Biochemist: The target is a fimbrial protein from Enterobacterales: MKLNKALLAVAITLGMTAAANAADTGVFSFNGTVVDTPCSITPGSLDQDFDFGTLAQAALIDGGRSAPVMNTLTLANCVAGTSSTAHFTFTGPVGHTATVFDTGVKNVGIELKMDGNVVRPNTAADHTLRNGPNTLNFEAVAVGSADNAVDPVGLGNLNAIANLSITYS

The starting nanobody, numbered sequentially along its chain, is: QVQLQESGGGLVQAGGSLRLSCAASGNISSINQMGWYRQAPGKEREFVAGILGDWTLYADSVKGRFTISRDNAKNTVYLQMNSLKPEDTAVYYCAARLRGGSGYYWGQGTQVTVSS

The predicted pose of the binder on its target:
Amino acid sequence: MKLNKALLAVAITLGMTAAANAADTGVFSFNGTVVDTPCSITPGSLDQDFDFGTLAQAALIDGGRSAPVMNTLTLANCVAGTSSTAHFTFTGPVGHTATVFDTGVKNVGIELKMDGNVVRPNTAADHTLRNGPNTLNFEAVAVGSADNAVDPVGLGNLNAIANLSITYS
Amino acid sequence: QVQLQESGGGLVQAGGSLRLSCAASGNISSINQMGWYRQAPGKEREFVAGILGDWTLYADSVKGRFTISRDNAKNTVYLQMNSLKPEDTAVYYCAARLRGGSGYYWGQGTQVTVSS
């Protein structure tokens, strides 16, 4: 990283003076980005938080599963024309099996489902676009190793991160 | 902030039916997910059914026998339990998860006892 971005930083603050009498003035700002994708994305709508609270180790032993945490994600204003498929890739460390994300807790992984289908880490999961809003249902569970005597389930803070990338074709 | 009150539990014969209700009050506009959990004596609390918007989800052990539903006008979530079995005997808890928040709000629970 380069130190002290020169510029690096130029902060321009506009003056606040009223140049004329008896005028009330204000500024309307209109911000956004126009992109070449079939759907509009609401800022922040792609960021999802799955909070499992406190999980008992005993509930995860020998393939035990937590209660599911449910979230939805909506792709807005989709136009299903030349691009009819959204490819969802969740990139992150692979957990104790090929179908779960690593959590940092020994032999505990996160199984993610999109519309009922398991999403494998680093592997695209497809959604067929329709015109208008497209809502996808995400279910996540914490899953322990199948054999606790061989692969003991650990303790600690459960933290898993998957970076979502959506591409269209 | 959110209060949950269960009702409708009781004693029922195997093969019978019960309908549980969970009324929500307080800051209900922030509720994201509602659901039912159960805890049998000596066991961990387990998920039974969940509802988010129009999407419903069931534990495998109850799928096809139990139905979760809601009445938005009454801020009430229901669990229709059909074809009850002795292994369904438990305290049933209503739960709500807030939008963007951590943790769950829980009701006090209602006992369901299924006699053979």

Structural biologist: All the structures and outcomes here are computed predictions, untested by experiment.

Biochemist: Would Leu52→Thr, Trp55→Thr and Leu57→Ile, in the binder's CDR2 loop, help or hurt the interaction?

Structural biologist: Hurt badly, the predictions say. All three original side chains lie against target Met70, with Trp55 also covering target Thr72 and Asn137 through Glu139. The variant has no reliable placement, perhaps because too much nonpolar surface disappears.

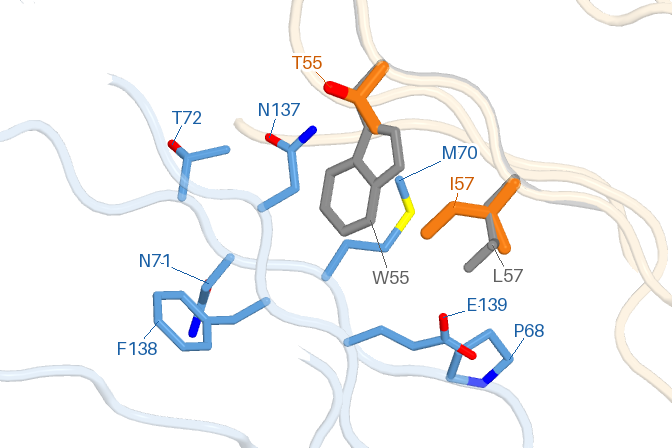
Trp55→Thr and Leu57→Ile overlaid on the earlier pose, with old side chains gray, new ones orange, and target residues, including Met70 and Glu139, blue. Throughout, dashed lines are the polar contacts of just the one model drawn; only those that persist from model to model count as bonds in the text.

Biochemist: Do Gly50→Arg, Leu52→Asn and Trp55→Ile make it a weaker binder?

Structural biologist: Yes, much weaker in prediction. A long, charged side chain replaces a glycine that grazes target Met70, while two hydrophobic contacts become polar or smaller. No convincing complex forms, so the starting design remains the current lead.

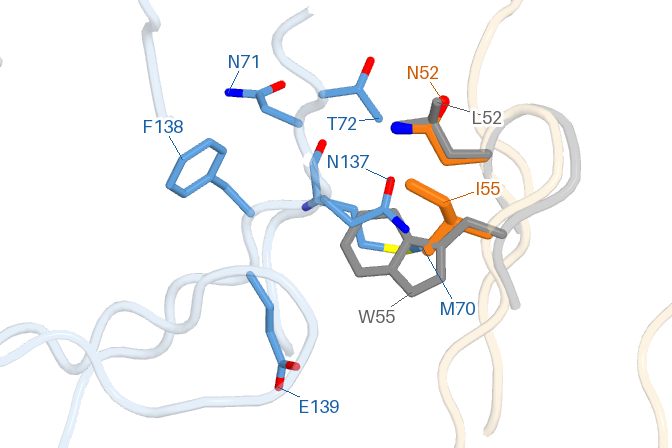
Trp55→Ile and Leu52→Asn overlaid on the earlier pose, near target Met70 and Thr72.

Biochemist: On its own, does Trp55→Phe help or hurt?

Structural biologist: It helps predicted binding and gives us a new lead. Phenylalanine keeps the contacts with target Met70, Thr72, Asn137 and Phe138, losing Glu139, so a single ring appears sufficient. Over in CDR3, binder Ser102 gains a backbone hydrogen bond to target Asp51.

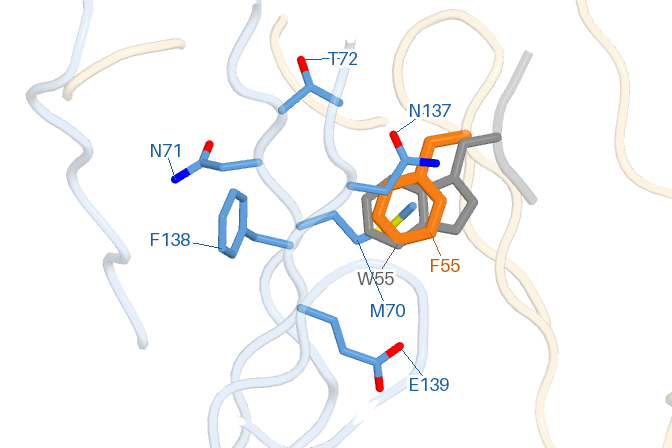
Trp55→Phe beside target Met70, Thr72, Asn137 and Phe138.

Biochemist: Would adding Gly50→Arg and Leu52→Tyr help or hurt?

Structural biologist: Hurt severely, as modelled. Binder Leu52 rests on target Met70, Asn71 and Thr72, with Gly50 nearby. Enlarging both may crowd that strand, though the variant's position is too uncertain to tell.

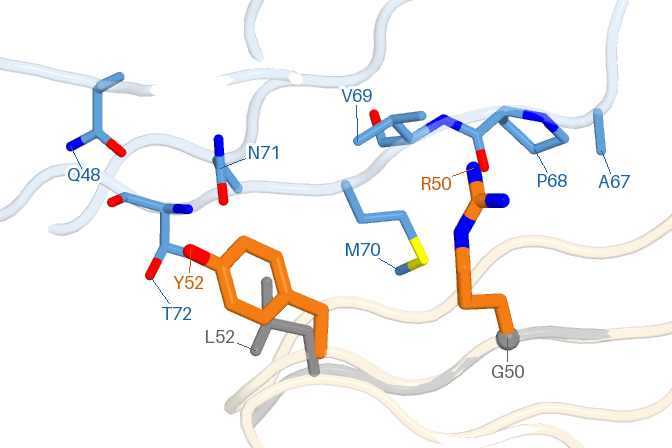
Leu52→Tyr and Gly50→Arg overlaid on the earlier pose, along target Ala67 through Thr72.

Biochemist: Does Leu52→Ala weaken binding?

Structural biologist: Yes, it is predicted to. Alanine still meets target Met70 but cannot reach Asn71 or Thr72. In this background the lost packing seems to matter, and the current lead keeps leucine.

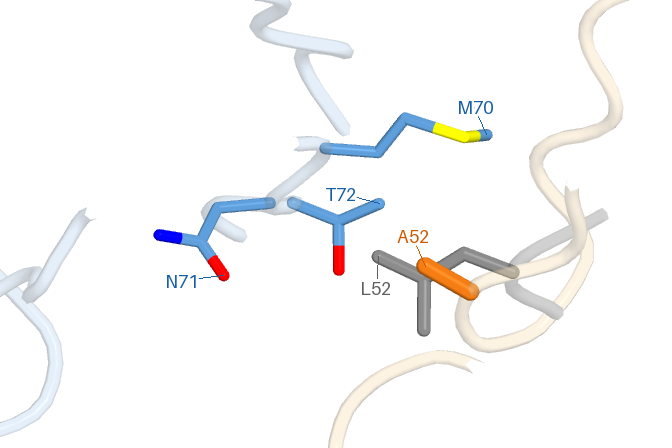
Leu52→Ala beside target Met70, Asn71 and Thr72.

Biochemist: Do Ile51→Ser, Leu57→Ile and Gly101→Phe help or hurt?

Structural biologist: They hurt the prediction greatly, leaving no dependable pose. Binder Ile51 and Gly101 only brush target Met70 and Asp51, respectively, while Leu57 sits against target Pro68, Met70 and Glu139. This step cannot separate their effects.

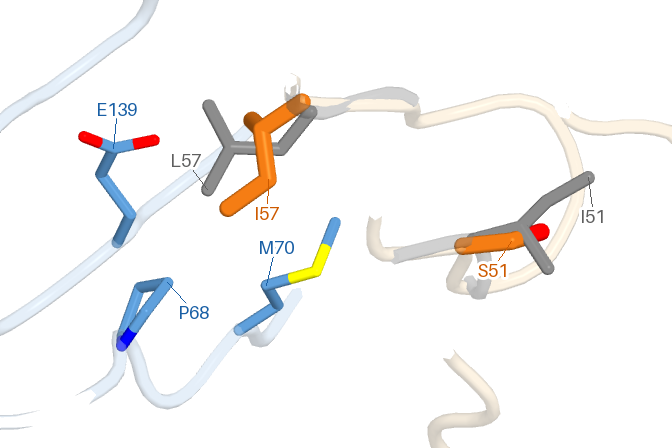
Leu57→Ile and Ile51→Ser near target Pro68, Met70 and Glu139.

Biochemist: Would Leu57→Tyr alone help or hurt the interaction?

Structural biologist: Hurt, by a wide predicted margin. Leucine's fit against target Pro68, Met70 and Glu139 gives way to an uncertain placement. A longer, rigid ring with a polar tip may not suit that space.

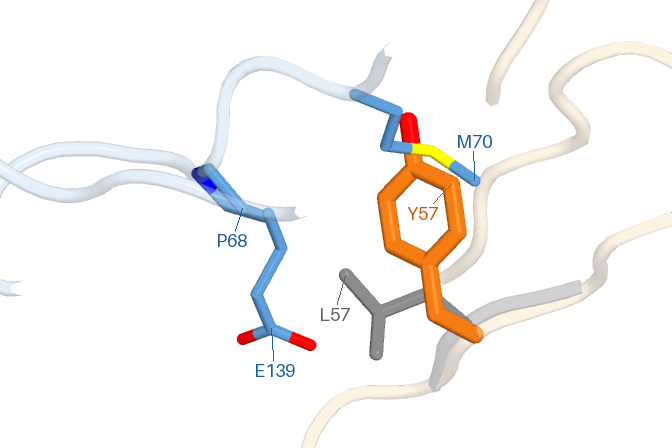
Leu57→Tyr overlaid on the earlier pose, against target Pro68, Met70 and Glu139.

Biochemist: Do Gln33→Trp in CDR1 and Arg97→Val in CDR3 make a weaker binder?

Structural biologist: Yes, far weaker by prediction, with no settled pose. Both original residues hydrogen-bond to the backbone of target Met70, and Arg97 also leans on target Val69. Valine's side chain cannot hydrogen-bond and tryptophan has very different geometry, so the pair probably loses its hold on the strand.

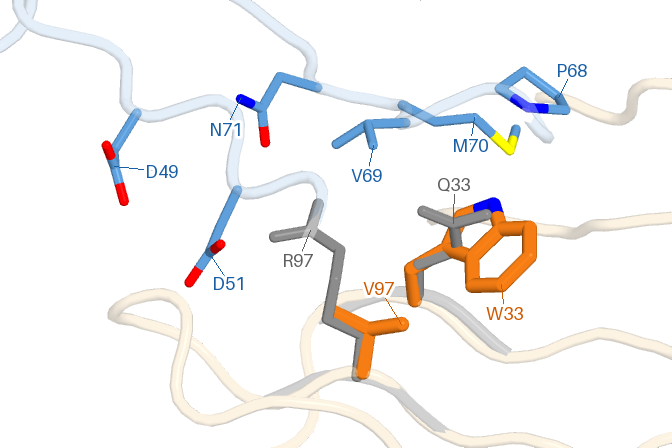
Gln33→Trp and Arg97→Val overlaid on the earlier pose, near target Val69 and Met70.

Biochemist: Do Asn32→Ile and Ser102→Lys help or hurt?

Structural biologist: They help in the predictions, and both carry forward. The contacts don't explain it: binder position 32 loses its hydrogen bond to target Asn71, position 102 its bond to target Asp51, and Gln33 its bond to target Met70. Lysine near Asp51 might offer some charge attraction, but they hardly meet.

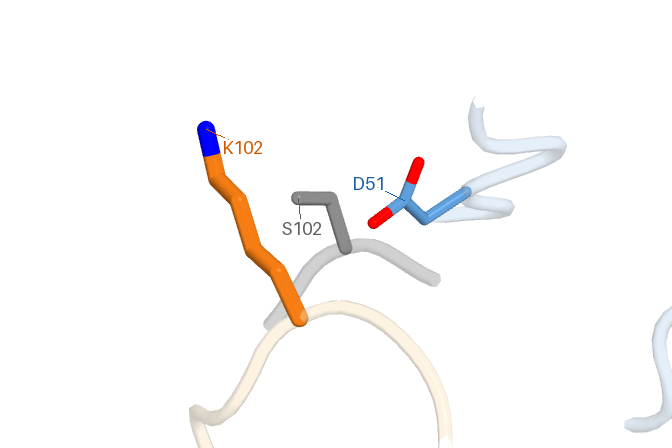
Ser102→Lys beside target Asp51.

Biochemist: Would Phe55→Tyr help or hurt?

Structural biologist: Hurt, and the predicted loss is large. The ring keeps its packing partners and even gains a hydrogen bond to target Glu139, so the contacts give no obvious cause. Possibly, stripping water from the hydroxyl and carboxylate costs more than the bond returns.

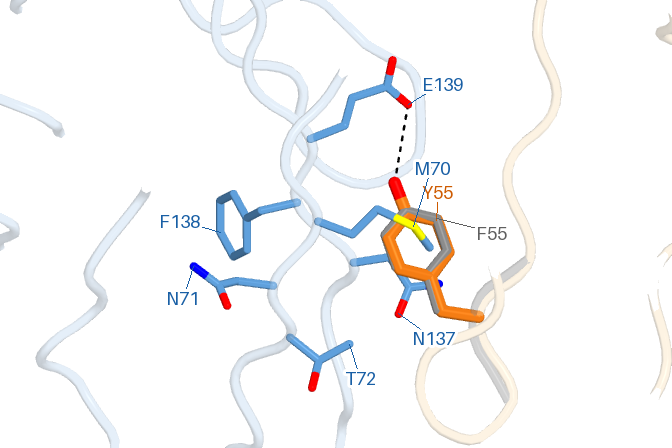
Phe55→Tyr among target Met70, Thr72, Asn137 and Glu139.

Biochemist: Do Ile51→Phe, Leu52→Gln and Leu57→Tyr weaken the binder?

Structural biologist: Yes, modelled binding falls sharply, and no clear arrangement emerges. Both leucines around target Met70 are replaced, along with the more peripheral isoleucine. Tyrosine at 57 is already damaging alone in an earlier step and may be enough here.

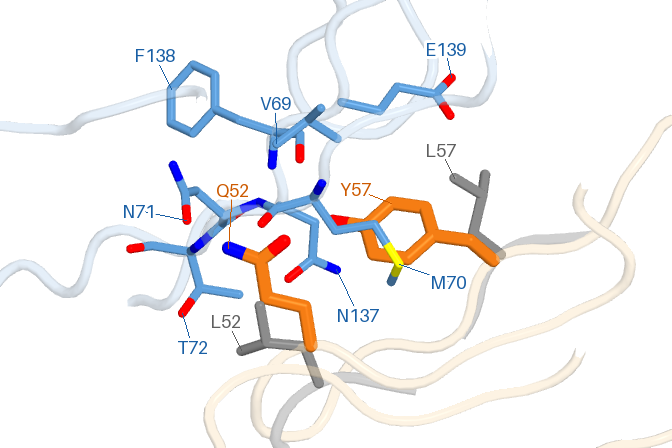
Leu52→Gln and Leu57→Tyr overlaid on the earlier pose, near target Met70 and Glu139.

Biochemist: Do Gly50→His and Tyr104→Asp help or hurt?

Structural biologist: They hurt heavily, with no trustworthy complex predicted. The original residues only skim target Met70 and Pro68, respectively. Histidine may lack room, or aspartate may be repelled by target Asp51.

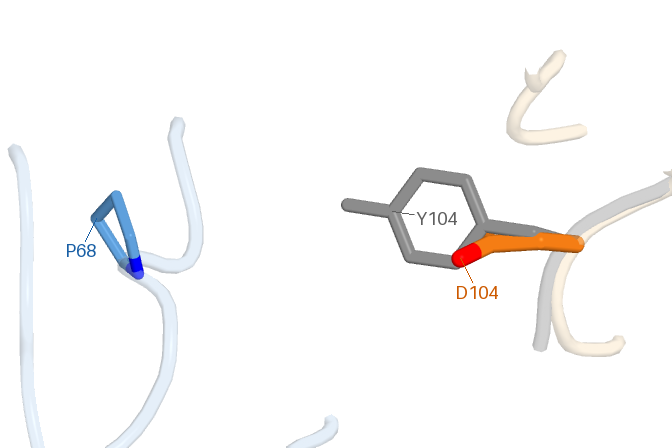
Tyr104→Asp overlaid on the earlier pose, beside target Pro68.

Biochemist: Would Leu52→Ile, Leu57→Phe and Gly103→Gln help or hurt the interaction?

Structural biologist: Hurt a great deal, and the predicted placement becomes unreliable. The two residues on target Met70 stay hydrophobic, which suggests shape matters too. But glutamine also replaces a flexible glycine beside target Asp51, so the cause stays open.

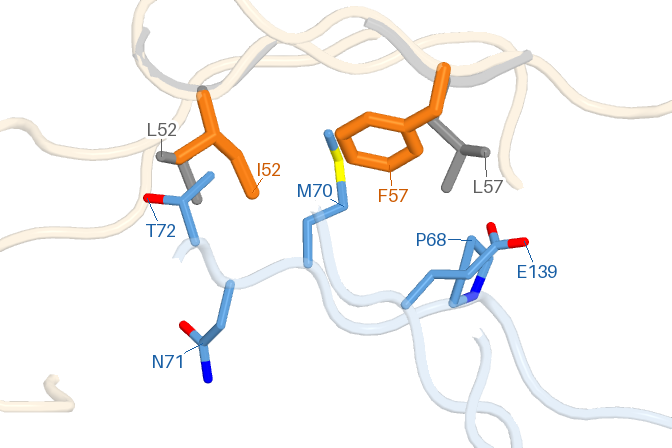
Leu57→Phe and Leu52→Ile overlaid on the earlier pose, near target Pro68, Met70 and Thr72.

Biochemist: Does Tyr104→Trp make it a weaker binder?

Structural biologist: No, a stronger one in prediction, and it becomes the current lead. Tyrosine merely grazes target Pro68, whereas tryptophan, with its indole NH donor, hydrogen-bonds to the backbone of target Asp51. Binder Gln33 also gains bonds to the target backbone at Pro68 and Met70, and binder Arg97 at Asp49, as though the whole interface seats better.

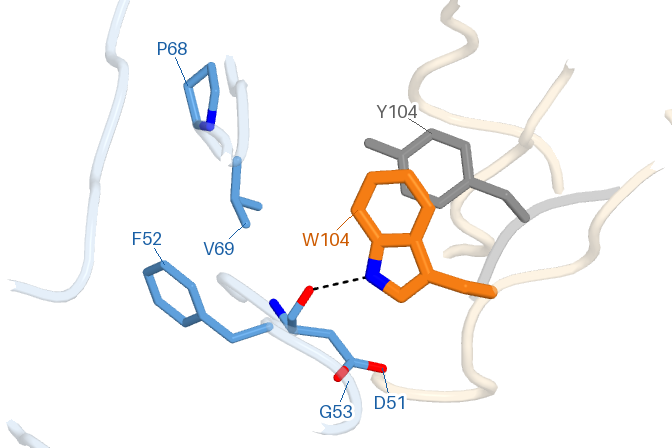
Tyr104→Trp near target Asp51, Phe52, Gly53 and Pro68.

Biochemist: Do Leu52→Ser and Arg97→Lys help or hurt?

Structural biologist: They hurt predicted binding severely, and the binder's placement becomes doubtful. In the current lead, Arg97 hydrogen-bonds to target Asn71 and to the backbone of Asp49 and Met70, while lying against Asp51 and Val69. Lysine keeps the charge, but its single amino group probably cannot span that network as arginine's broad guanidinium does. Serine also removes leucine's nonpolar bulk over target Met70, so either substitution could be responsible.

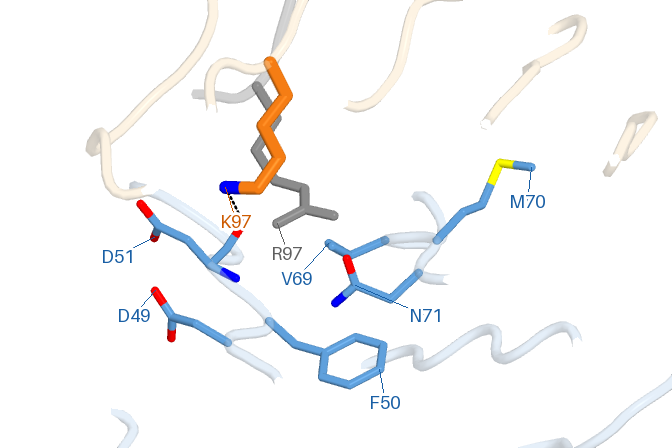
Arg97→Lys among target Asp49, Asp51, Val69, Met70 and Asn71.

Biochemist: Would Gly101→Arg and Trp104→Asp help or hurt the interaction?

Structural biologist: Hurt, according to the predictions. Binder Gly101 loses its backbone hydrogen bond to target Asp49, and Trp104 its bond to target Asp51, with neither replacement making a lasting contact. The bonds that binder Gln33 and Arg97 gain alongside tryptophan vanish too, which fits the idea that Trp104 helps seat the interface.

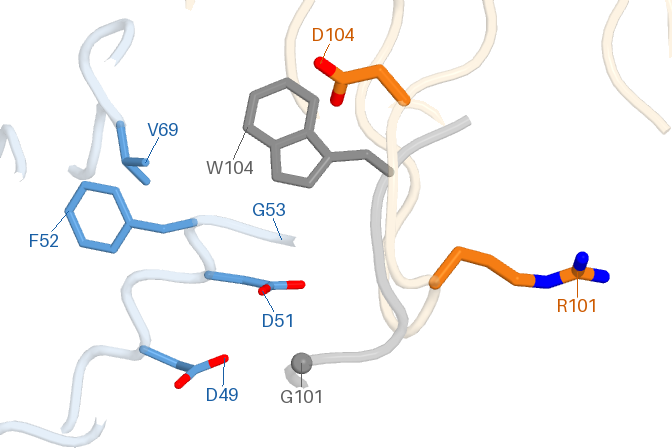
Trp104→Asp and Gly101→Arg near target Asp49 and Asp51.

Biochemist: Do Leu52→Thr, Phe55→Asp and Gly100→Asp make it a weaker binder?

Structural biologist: Yes, far weaker as computed, with no credible pose. The leucine and phenylalanine covering target Met70 and Thr72 give way to smaller, polar residues. One new carboxylate would also sit near target Glu139, and the other replaces a glycine that brushes target Asp49. Lost packing and charge repulsion may both contribute.

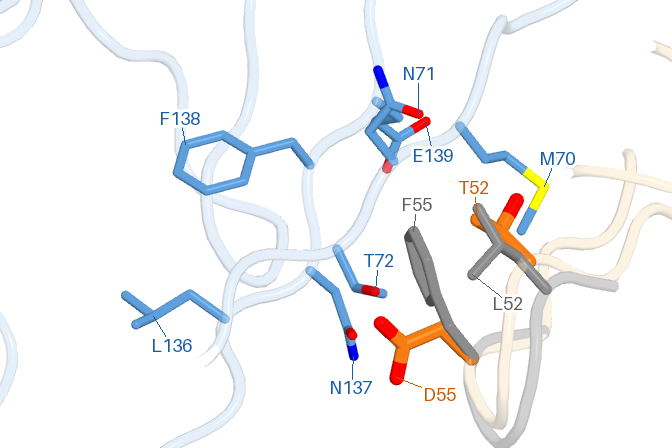
Phe55→Asp and Leu52→Thr overlaid on the earlier pose, near target Met70, Thr72 and Glu139.

Biochemist: Do Ile28→Thr, Ile32→Ser and Leu52→Ala help or hurt?

Structural biologist: They help predicted binding, and all three are kept. Binder position 28 has no persistent target contact either way, and position 32 still only skims target Met70 and Asn71. Ala52 again keeps Met70 while giving up Asn71 and Thr72. The gains appear elsewhere: binder Gln33 now rests on target Val69, binder Phe55 reaches target Glu139, and binder Arg97 forms a salt bridge with target Asp49. Since Leu52→Ala alone hurts in an earlier lead, its effect may depend on its surroundings, and no single substitution can take the credit.

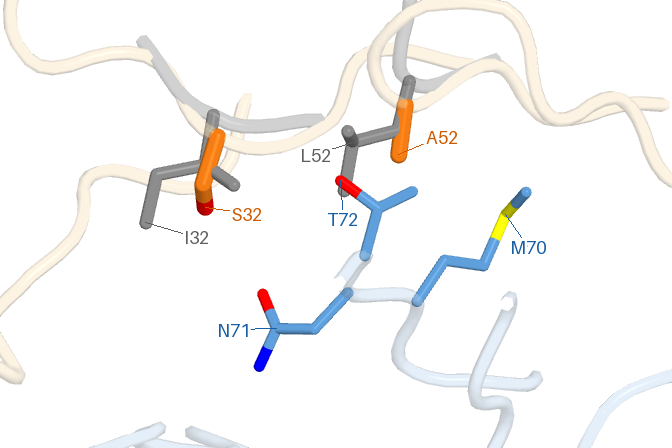
Leu52→Ala and Ile32→Ser beside target Met70, Asn71 and Thr72.

Biochemist: Which design comes out best overall?

Structural biologist: That last one, which is predicted to bind far better than the start, with a confidently modelled interface. Relative to the start, it carries Ile28→Thr, Asn32→Ser, Leu52→Ala, Trp55→Phe, Ser102→Lys and Tyr104→Trp. Its sequence is: QVQLQESGGGLVQAGGSLRLSCAASGNTSSISQMGWYRQAPGKEREFVAGIAGDFTLYADSVKGRFTISRDNAKNTVYLQMNSLKPEDTAVYYCAARLRGGKGWYWGQGTQVTVSS

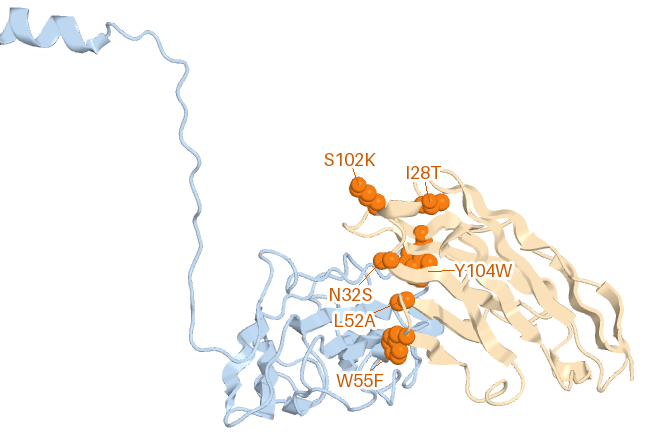
The final complex, with the target pale blue, the binder pale orange, and the side chains that differ from the start as orange spheres.

Biochemist: So what does this target want from a binder?

Structural biologist: The predictions favor a nonpolar patch fitted around target Met70, bordered by hydrogen bonds to the target backbone. On the binder, the patch consists of Phe55, Leu57 and an aliphatic residue at 52, leucine or alanine depending on context, while framework Phe47 covers target Ala67 and Pro68. At position 55, phenylalanine does better than either tryptophan or tyrosine.

For the polar contacts, they favor the binder's Gln33 amide bonding to the target backbone at Pro68 and Met70, and its Arg97 linking that strand to the acidic loop at Asp49. Binder Trp104 bonds to the backbone of target Asp51, and binder Gly100 and Gly101 offer their own backbones to target Asp49.

They argue against tyrosine at binder positions 55 and 57, each costly alone. Bulk at 50, polar residues at 52, aspartate facing the target's acidic residues, and replacement of Gln33 or Arg97 also look unfavorable, though that evidence comes only from combined substitutions.